Q: The target is DDT domain-containing protein DDB_G0282237, WAC domain, from Dictyostelium discoideum: EEYFVIKFTKEHFKRYKDYIDRYELYRQKIWTCSITGKQNLTFEEALLSEKNASEKVSKVSELLLPHCLEFIQYKEITLEEMTNQLYEFLLMNYYPGEIVSFKKAN

The starting antibody Fv, numbered sequentially along each chain, is: VH: QVQLVQSGAEVKKPGASVKVSCKAFGYTFTSFLMHWVRQAPGQGLEWVGWITFLLGNTNYAQKFQGRVTMTRDTSISTAYMELSRLRSDDTAVYYCARIRRIISAFKIWGQGTMVTVSS VL: DIQMTQSPSSVSASVGDRVTIACRASESIKRNLNWYQQRPGKAPQLLIYAVKYLQSGVPSRFSGSGSGTDFTLTINSLQPEDFATYYCQQTYSDEWTFGGGTKLEIK

Structure prediction before any mutation:
């Protein structure tokens, strides 16, 4: 029931060799922020860079921030079917300071 | 899966411009880097540059600075590469390629677009 | 920019042979080195990233090693499907440059 854990990915390993191989991969400066294009980052640095870039964009709409951060940081994913068009439209077509309401009927 | 489908072959005269498209199918996330790589007939691979889809940031190889423009249309998941003032030595297959997540390696490639520049 | 030099430019080998391909960077790229395989008429395919990590689905007969400026791709027990052109690539600098390629031909 004991295992090795990479804290920032929550990955679990029974064998120390597998854990250290994966940990060493994440420590290499081979990762690139997919939002800004900043390169030569560790895995954690790239995730932080994506988070920080997302926060700058979220000044455009604070209602979208929680959804943006969760999806942009960690996934090549299907989230885009539900919020994709809105996200891309807002992030690419409006400058900082413009406010577009996405509040649900309140 | 994820697929990158490029526009069809083009024949151009020297001095013209060409615009190649690369459309992403089968994925559902909004942020990625799109790279462009070319290969002249019988030659090796040559990196042209990249564009970020979300922010539109670009980085071009010095050799192409001033002649290449990369753009994207996020509403149809399509990236574009335009090369101007074409010369015969621009004859090549042009590939789009992307990294997966944040890995700095080209896992996913388009099928390539042949651009022929001849008089 | 950083120049990548591959050697040899071509090699003839038989099925079952062990083949080694070298890649040298003009300055240190640390461990930012990838290997690609390209079959005739096809787009390149990723084999190895970050010097030694095999891409999913790549057979274990492929291995990579090196750091700094000198890198090696090794193919143990060559198979018929391995006859292709191989490229190294650095991703350390702002321009992601490729080696000139090594064509592996059947003897």
């Amino acid at each position: 029931e004991e295992y090795f854990v990479i804290k920032f990915t929550k990955e679990h390993f029974k064998r120390y060799k597998d854990y250290i191989d994966r940990y060493e991969l994440y420590r290499q400066k081979i990762w690139t922020c997919s939002i800004t294009g900043k390169q030569n980052l560790t895995f954690e640095e790239a995730l932080l860079s994506e988070k920080n870039a997302s926060e700058k964009v979220s000044k455009v709409s604070e209602l979208l921030l929680p959804h943006c951060l969760e999806f942009i940081q960690y996934k090549e994913i299907t989230l885009e079917e539900m919020t994709n068009q809105l996200y891309e439209f807002l992030l690419m077509n409006y400058y900082p300071g413009e406010i577009v309401s996405f509040k649900k009927a309140n | 899966q994820v697929q990158l489908v490029q526009s069809g072959a083009e024949v151009k005269k020297p001095g013209a411009s060409v615009k190649v498209s690369c459309k992403a199918f089968g994925y559902t996330f909004t942020s990625f880097l799109m790279h462009w790589v070319r290969q002249a007939p019988g030659q090796g691979l040559e990196w042209v540059g990249w564009i970020t889809f979300l922010l539109g940031n670009t980085n071009y190889a010095q050799k192409f600075q001033g002649r290449v423009t990369m753009t994207r249309d996020t509403s149809i998941s399509t990236a574009y590469m335009e090369l101007s003032r074409l010369r015969s030595d621009d004859t090549a297959v042009y590939y789009c390629a992307r990294i997966r997540r944040i890995i700095s390696a080209f896992k996913i490639w388009g099928q390539g677009t042949m651009v022929t520049v001849s008089s | 920019d950083i120049q990548m030099t591959q050697s040899p430019s071509s090699v003839s080998a038989s099925v079952g042979d062990r083949v080694t391909i070298a890649c040298r960077a003009s300055e240190s790229i640390k461990r930012n080195l990838n290997w690609y395989q390209q079959r005739p008429g096809k787009a390149p395919q990723l084999l190895i990233y970050a010097v030694k990590y095999l891409q999913s689905g790549v057979p274990s007969r492929f291995s990579g090693s090196g750091s700094g400026t000198d890198f090696t791709l090794t193919i143990n027990s060559l198979q018929p499907e391995d006859f292709a052109t191989y490229y190294c690539q650095q991703t350390y600098s702002d321009e992601w440059t490729f080696g000139g390629g090594t064509k592996l031909e059947i003897k």

A: All structures and binding changes here are computed predictions, not laboratory measurements.

Q: The starting design has no reliable pose, so its contacts are unknown. How do heavy N57T, I102H and S104L look for binding?

A: Unremarkable, with predicted binding about unchanged. This mutant has no dependable placement either, and the starting design remains the reference.

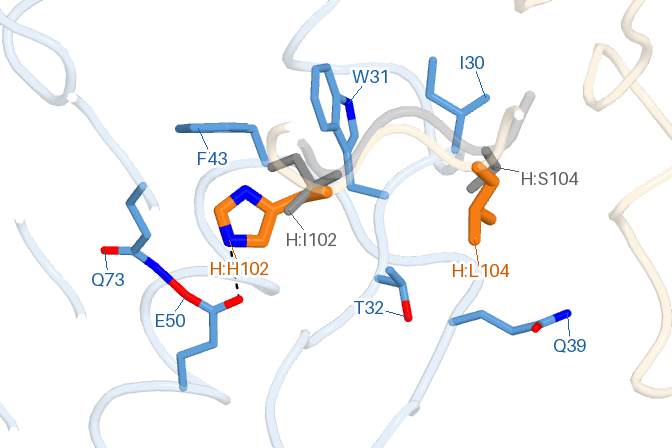
Heavy I102H and S104L near target I30, W31, T32 and E50, with old side chains gray, new ones orange and target residues blue. These views use one predicted model apiece and draw its polar contacts as dashes; the description keeps to bonds found in a majority of the models.

Q: Heavy F32 likewise has no assignable partners. Is binding gained or reduced with heavy F32Y?

A: Neither; predicted binding is much the same. The pose stays uncertain with the added hydroxyl in CDR-H1, and the substitution is dropped.

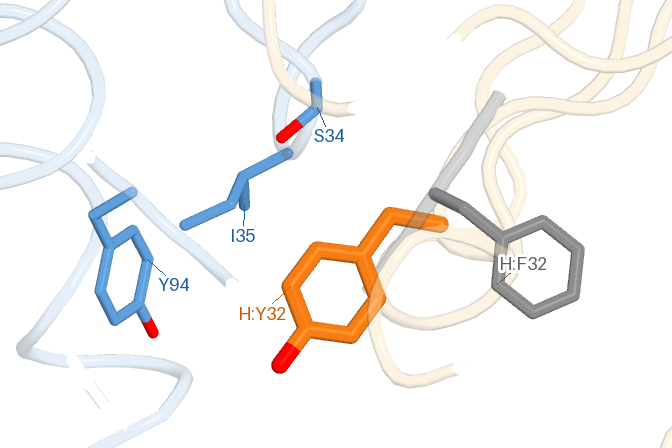
Heavy F32Y near target S34, I35 and Y94, with the old binder laid onto the new pose.

Q: Does that unplaced reference bind better with heavy N57L and I102R?

A: Yes, it is predicted to bind better, and this mutant becomes the reference. Heavy L57 in CDR-H2 rests against target T36. Heavy R102 in CDR-H3 makes a backbone-to-backbone hydrogen bond with target T32 and lies against target E50 in a salt bridge. That charge pair, impossible for isoleucine, plausibly anchors the pose, though the substitutions arrive together.

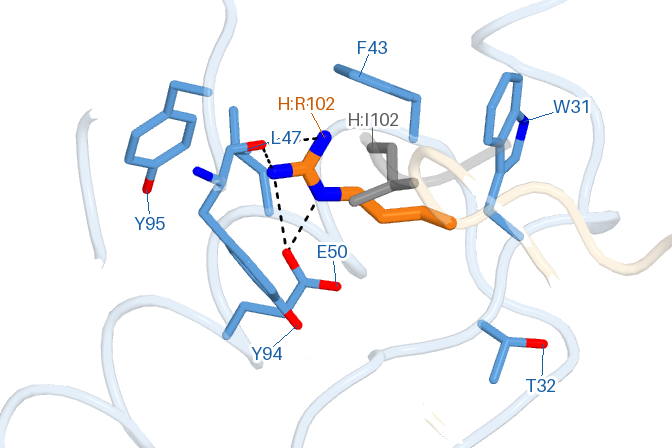
Heavy I102R near target W31, T32, F43, L47 and E50.

Q: Light N32 in CDR-L1 hydrogen-bonds to target N40 and the backbone of target K29. Claim: light N32E improves on the reference. Agree or disagree?

A: Disagree; predicted binding is probably worse, so light N32 stays. Glutamate keeps the bond to target N40 but loses the one to K29, and other contacts rearrange. A likely reason is that an amide can donate a hydrogen bond to a backbone carbonyl, while a carboxylate cannot.

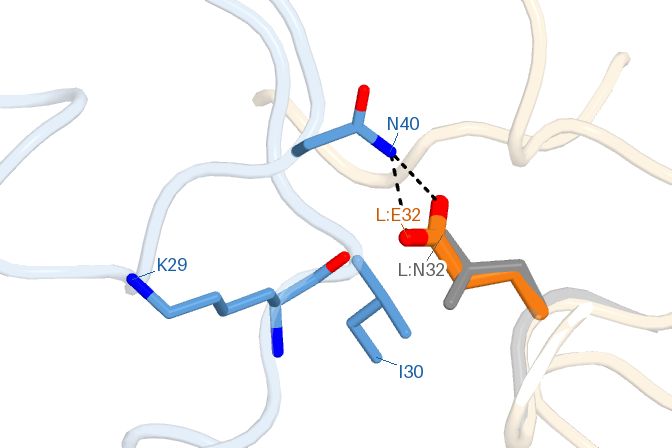
Light N32E near target K29, I30 and N40, with the old binder laid onto the new pose.

Q: Heavy S31 in CDR-H1 only grazes target S34 and I35. Hypothetically, would heavy S31M make binding worse or better?

A: Neither, in the prediction, so the reference holds. Methionine reaches target E50 and its backbone hydrogen-bonds to target S34. Gains may be offset by losses elsewhere, including the contact between heavy I103 and target I30.

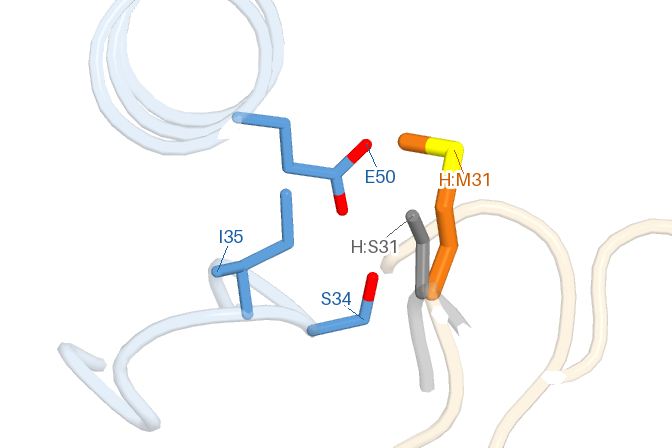
Heavy S31M near target S34, I35 and E50, with the old binder laid onto the new pose.

Q: Heavy S31 has those faint contacts, heavy I103 in CDR-H3 leans on target I30 and W31, and light K52 in CDR-L2 has no consistent partner. How do heavy S31K, heavy I103L and light K52R look?

A: Promising: predicted binding improves, and all three enter the reference. The heavy K31 backbone hydrogen-bonds to target S34, heavy L103 keeps the same hydrophobic partners, and light R52 forms salt bridges with target D21 and E24. Arginine's broad charged group may suit that acidic helix, but its contribution is not isolated.

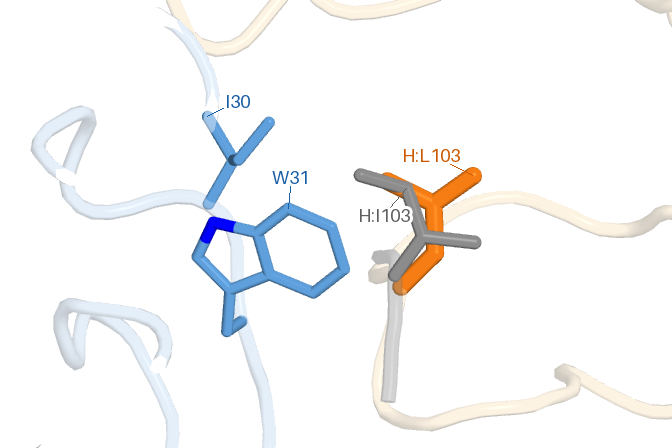
Heavy I103L near target I30 and W31, with the old binder laid onto the new pose.

Q: Light I29 in CDR-L1 makes no lasting target contact. Is binding gained or reduced with light I29V?

A: Reduced, by prediction, so isoleucine stays. Valine also lacks a partner, yet contacts shift elsewhere, with heavy T52 leaving target I35 and heavy L57 leaving target F102. Isoleucine may support its loop from within, but no direct contact explains the decline.

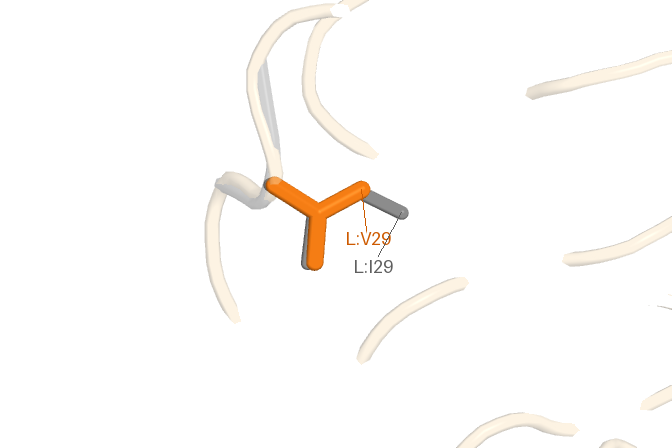
Light I29V, with the old binder laid onto the new pose and no target residue close enough to draw.

Q: Heavy L57 touches target T36 and F102, while heavy R100 in CDR-H3 has no regular partner. Does the antibody bind better with heavy L57N and R100G?

A: No, the prediction is about the same, and neither is kept. Asparagine trades the packing for a hydrogen bond to the backbone of target T36. This hints that heavy R102 matters more than heavy L57 in their joint gain, although heavy R100G clouds the comparison.

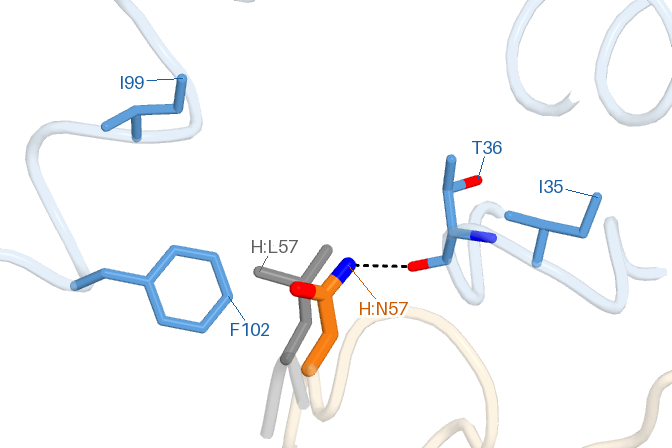
Heavy L57N near target I35, T36, I99 and F102.

Q: Light D94 in CDR-L3 just brushes target Q39. Claim: light D94W makes a better binder. Agree or disagree?

A: Disagree; modelled binding is about equal, and the reference stands. The pose shifts, but tryptophan still only skims target Q39, so its large ring apparently finds little surface to bury.

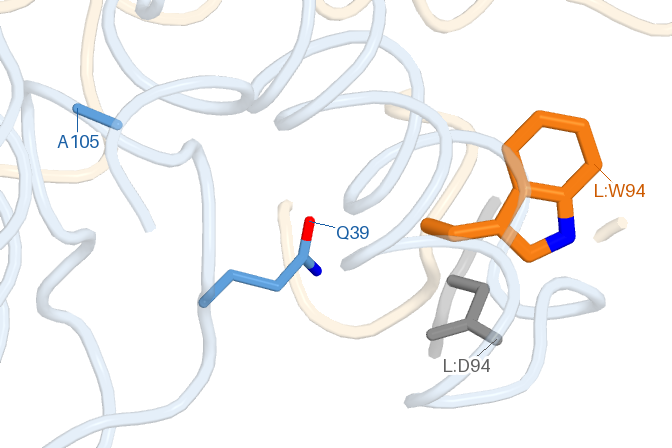
Light D94W near target Q39 and A105.

Q: Heavy L33 in CDR-H1 sits against target T32, S34 and G37. Would heavy L33I make binding worse or better?

A: Slightly better in the prediction, and it joins the reference. Isoleucine retains only target S34. Nearby, heavy K31 gives up its backbone bond to target S34, touches target I35 and hydrogen-bonds to target S54. Branching closer to the backbone may adjust how the loop sits.

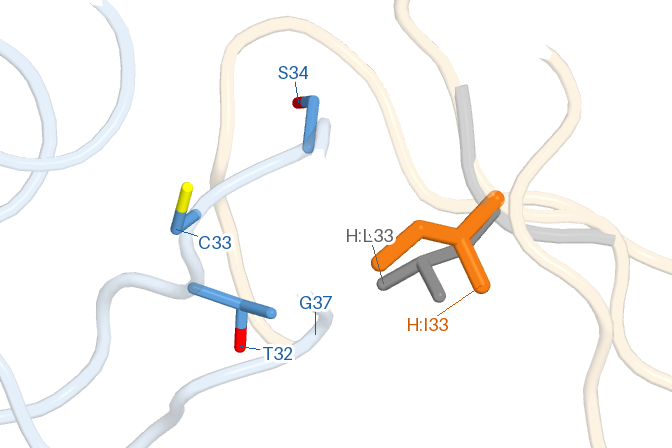
Heavy L33I near target T32, C33, S34 and G37.

Q: Light K30 in CDR-L1 has no stable target partner. How does light K30N look?

A: Unremarkable, with computed binding about unchanged, so it is left out. Asparagine finds no partner either, which may explain the indifference despite some new heavy-chain contacts.

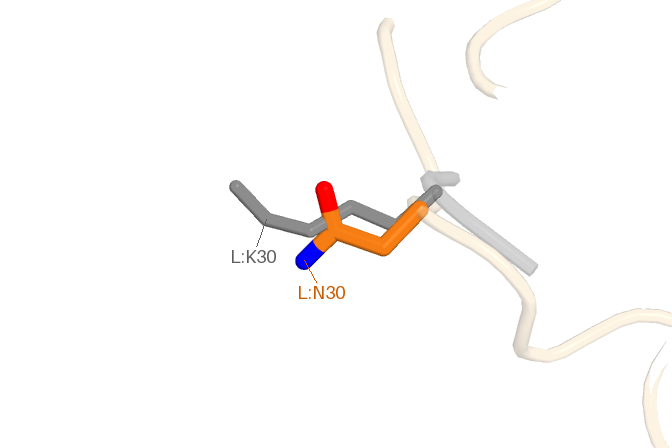
Light K30N, with no target residue close enough to draw.

Q: Heavy K31 now touches target I35 and hydrogen-bonds to target S54. Is binding gained or reduced with heavy K31Y?

A: Neither, as modelled, and lysine stays. Tyrosine preserves both interactions and also lies against target S54. Together with the methionine mutant, this suggests a tolerant position.

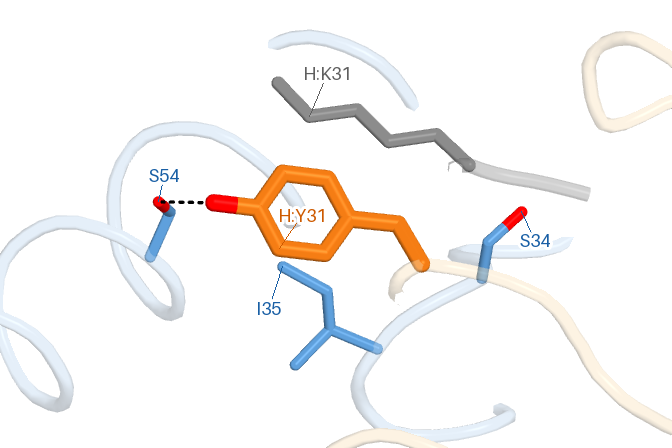
Heavy K31Y near target S34, I35 and S54.

Q: Heavy L55 in CDR-H2 contacts target I35, light Y53 in CDR-L2 rests on target L25, and light W96 in CDR-L3 hydrogen-bonds to target Q39. Is binding better with heavy L55A, light Y53F and light W96Y?

A: No, it is predicted to be worse, and none is kept. Heavy A55 meets target L65 and L69 instead of I35. Light F53 keeps target L25 and adds D21, while light Y96 loses the hydrogen bond and merely grazes target T32 and Q39. Losing that bond or leucine's hydrophobic bulk could be costly, but the effects cannot be separated.

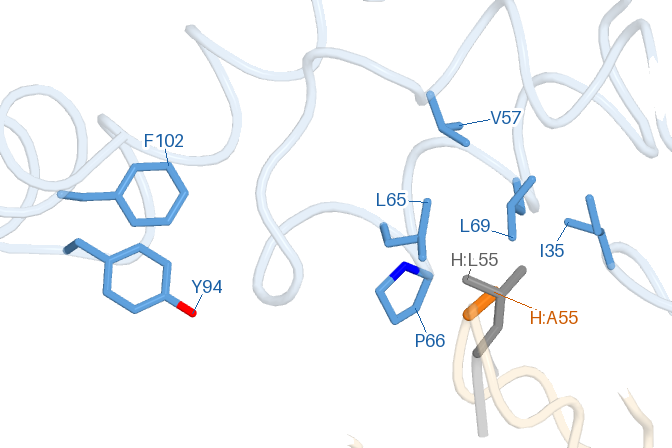
Heavy L55A near target I35, V57, L65, P66 and L69.

Q: Heavy F53 in CDR-H2 and heavy F106 in CDR-H3 lack persistent target contacts. Claim: heavy F53L with F106L beats the reference. Agree or disagree?

A: Agree, it is predicted to bind slightly better and becomes the reference. Neither leucine engages the target, but heavy R101 gains a salt bridge to target E50, while heavy K31 loses target I35 and S54. Smaller side chains may let the loops settle differently, though neither substitution can be credited alone.

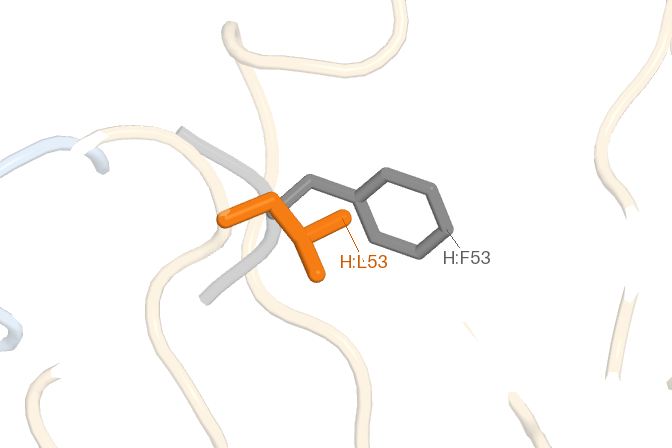
Heavy F53L, with no target residue close enough to draw.

Q: Heavy R101 has that salt bridge, heavy K31 brushes target S34, and light R31 in CDR-L1 skims target Q28 and I30. Would heavy K31A, heavy R101E and light R31K make binding worse or better?

A: Neither better nor worse, by prediction, so the reference holds. Heavy A31 and light K31 keep the faint contacts, while heavy E101 loses the salt bridge and only grazes target W31. That bridge may be dispensable, or new contacts elsewhere may compensate.

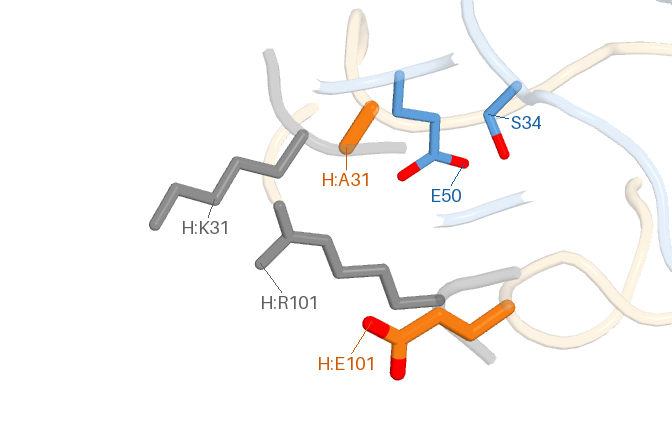
Heavy R101E and K31A near target S34 and E50.

Q: Light Y92 in CDR-L3 hydrogen-bonds through its backbone to target Q39 and N40. How does light Y92K look?

A: Unremarkable, with expected binding about level, and tyrosine stays. Lysine keeps those bonds, presumably because they need no particular side chain. Light N32 loses its hydrogen bonds, perhaps balanced by new ones from CDR-H2 to target E98.

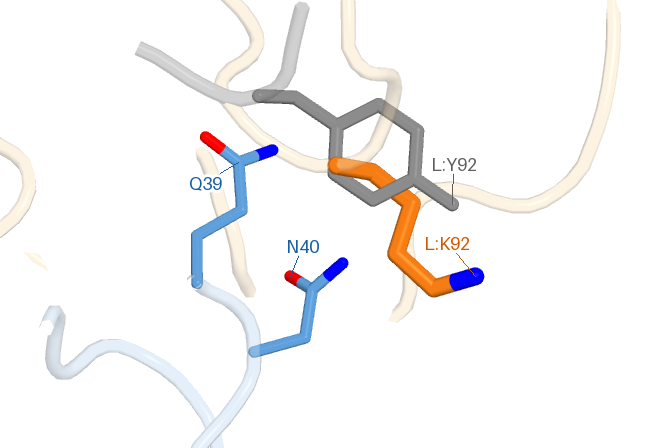
Light Y92K near target Q39 and N40.

Q: Which design is best overall?

A: The one carrying heavy S31K, L33I, F53L, N57L, I102R, I103L and F106L with light K52R. It is predicted to bind far better than the start, with moderate confidence in its interface. Its sequence is: VH: QVQLVQSGAEVKKPGASVKVSCKAFGYTFTKFIMHWVRQAPGQGLEWVGWITLLLGLTNYAQKFQGRVTMTRDTSISTAYMELSRLRSDDTAVYYCARIRRRLSALKIWGQGTMVTVSS VL: DIQMTQSPSSVSASVGDRVTIACRASESIKRNLNWYQQRPGKAPQLLIYAVRYLQSGVPSRFSGSGSGTDFTLTINSLQPEDFATYYCQQTYSDEWTFGGGTKLEIK

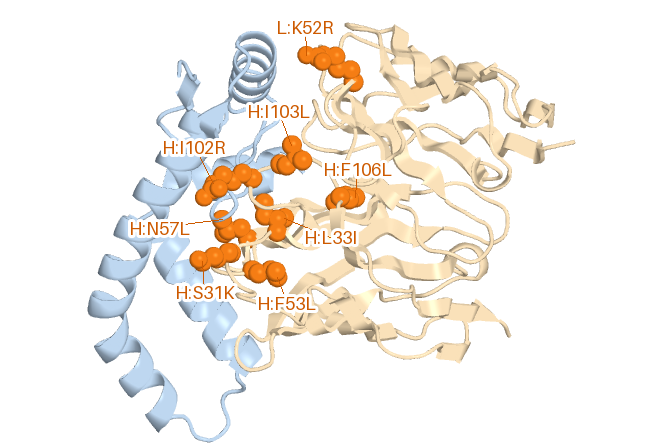
The final complex, with the target pale blue, the binder pale orange and side chains that differ from the start as orange spheres.

Q: What does this target want from a binder?

A: The predictions favor hydrogen bonds and hydrophobic cover along the target loop from K29 to N40, with positive charges facing acidic residues on nearby helices. Arginine at heavy 102 pairs with target E50, and arginine at light 52 with target D21, though each enters alongside other substitutions. Heavy R102 and S104 bond to the loop's backbone. Aliphatic side chains suit heavy 103 against target I30 and W31, and heavy 54 and 55 against target I35, while heavy W50 covers target G37 and F102. Isoleucine at heavy 33 helps slightly, as do leucines at heavy 53 and 106 together.

The predictions also favor keeping the hydrogen-bond donors light N32 and W96, facing target K29, N40 and Q39. They argue against shortening light I29, against combining heavy L55A with light Y53F and W96Y, and probably against glutamate at light 32. Extra bulk alone at heavy 31 or light 94 brings no predicted gain.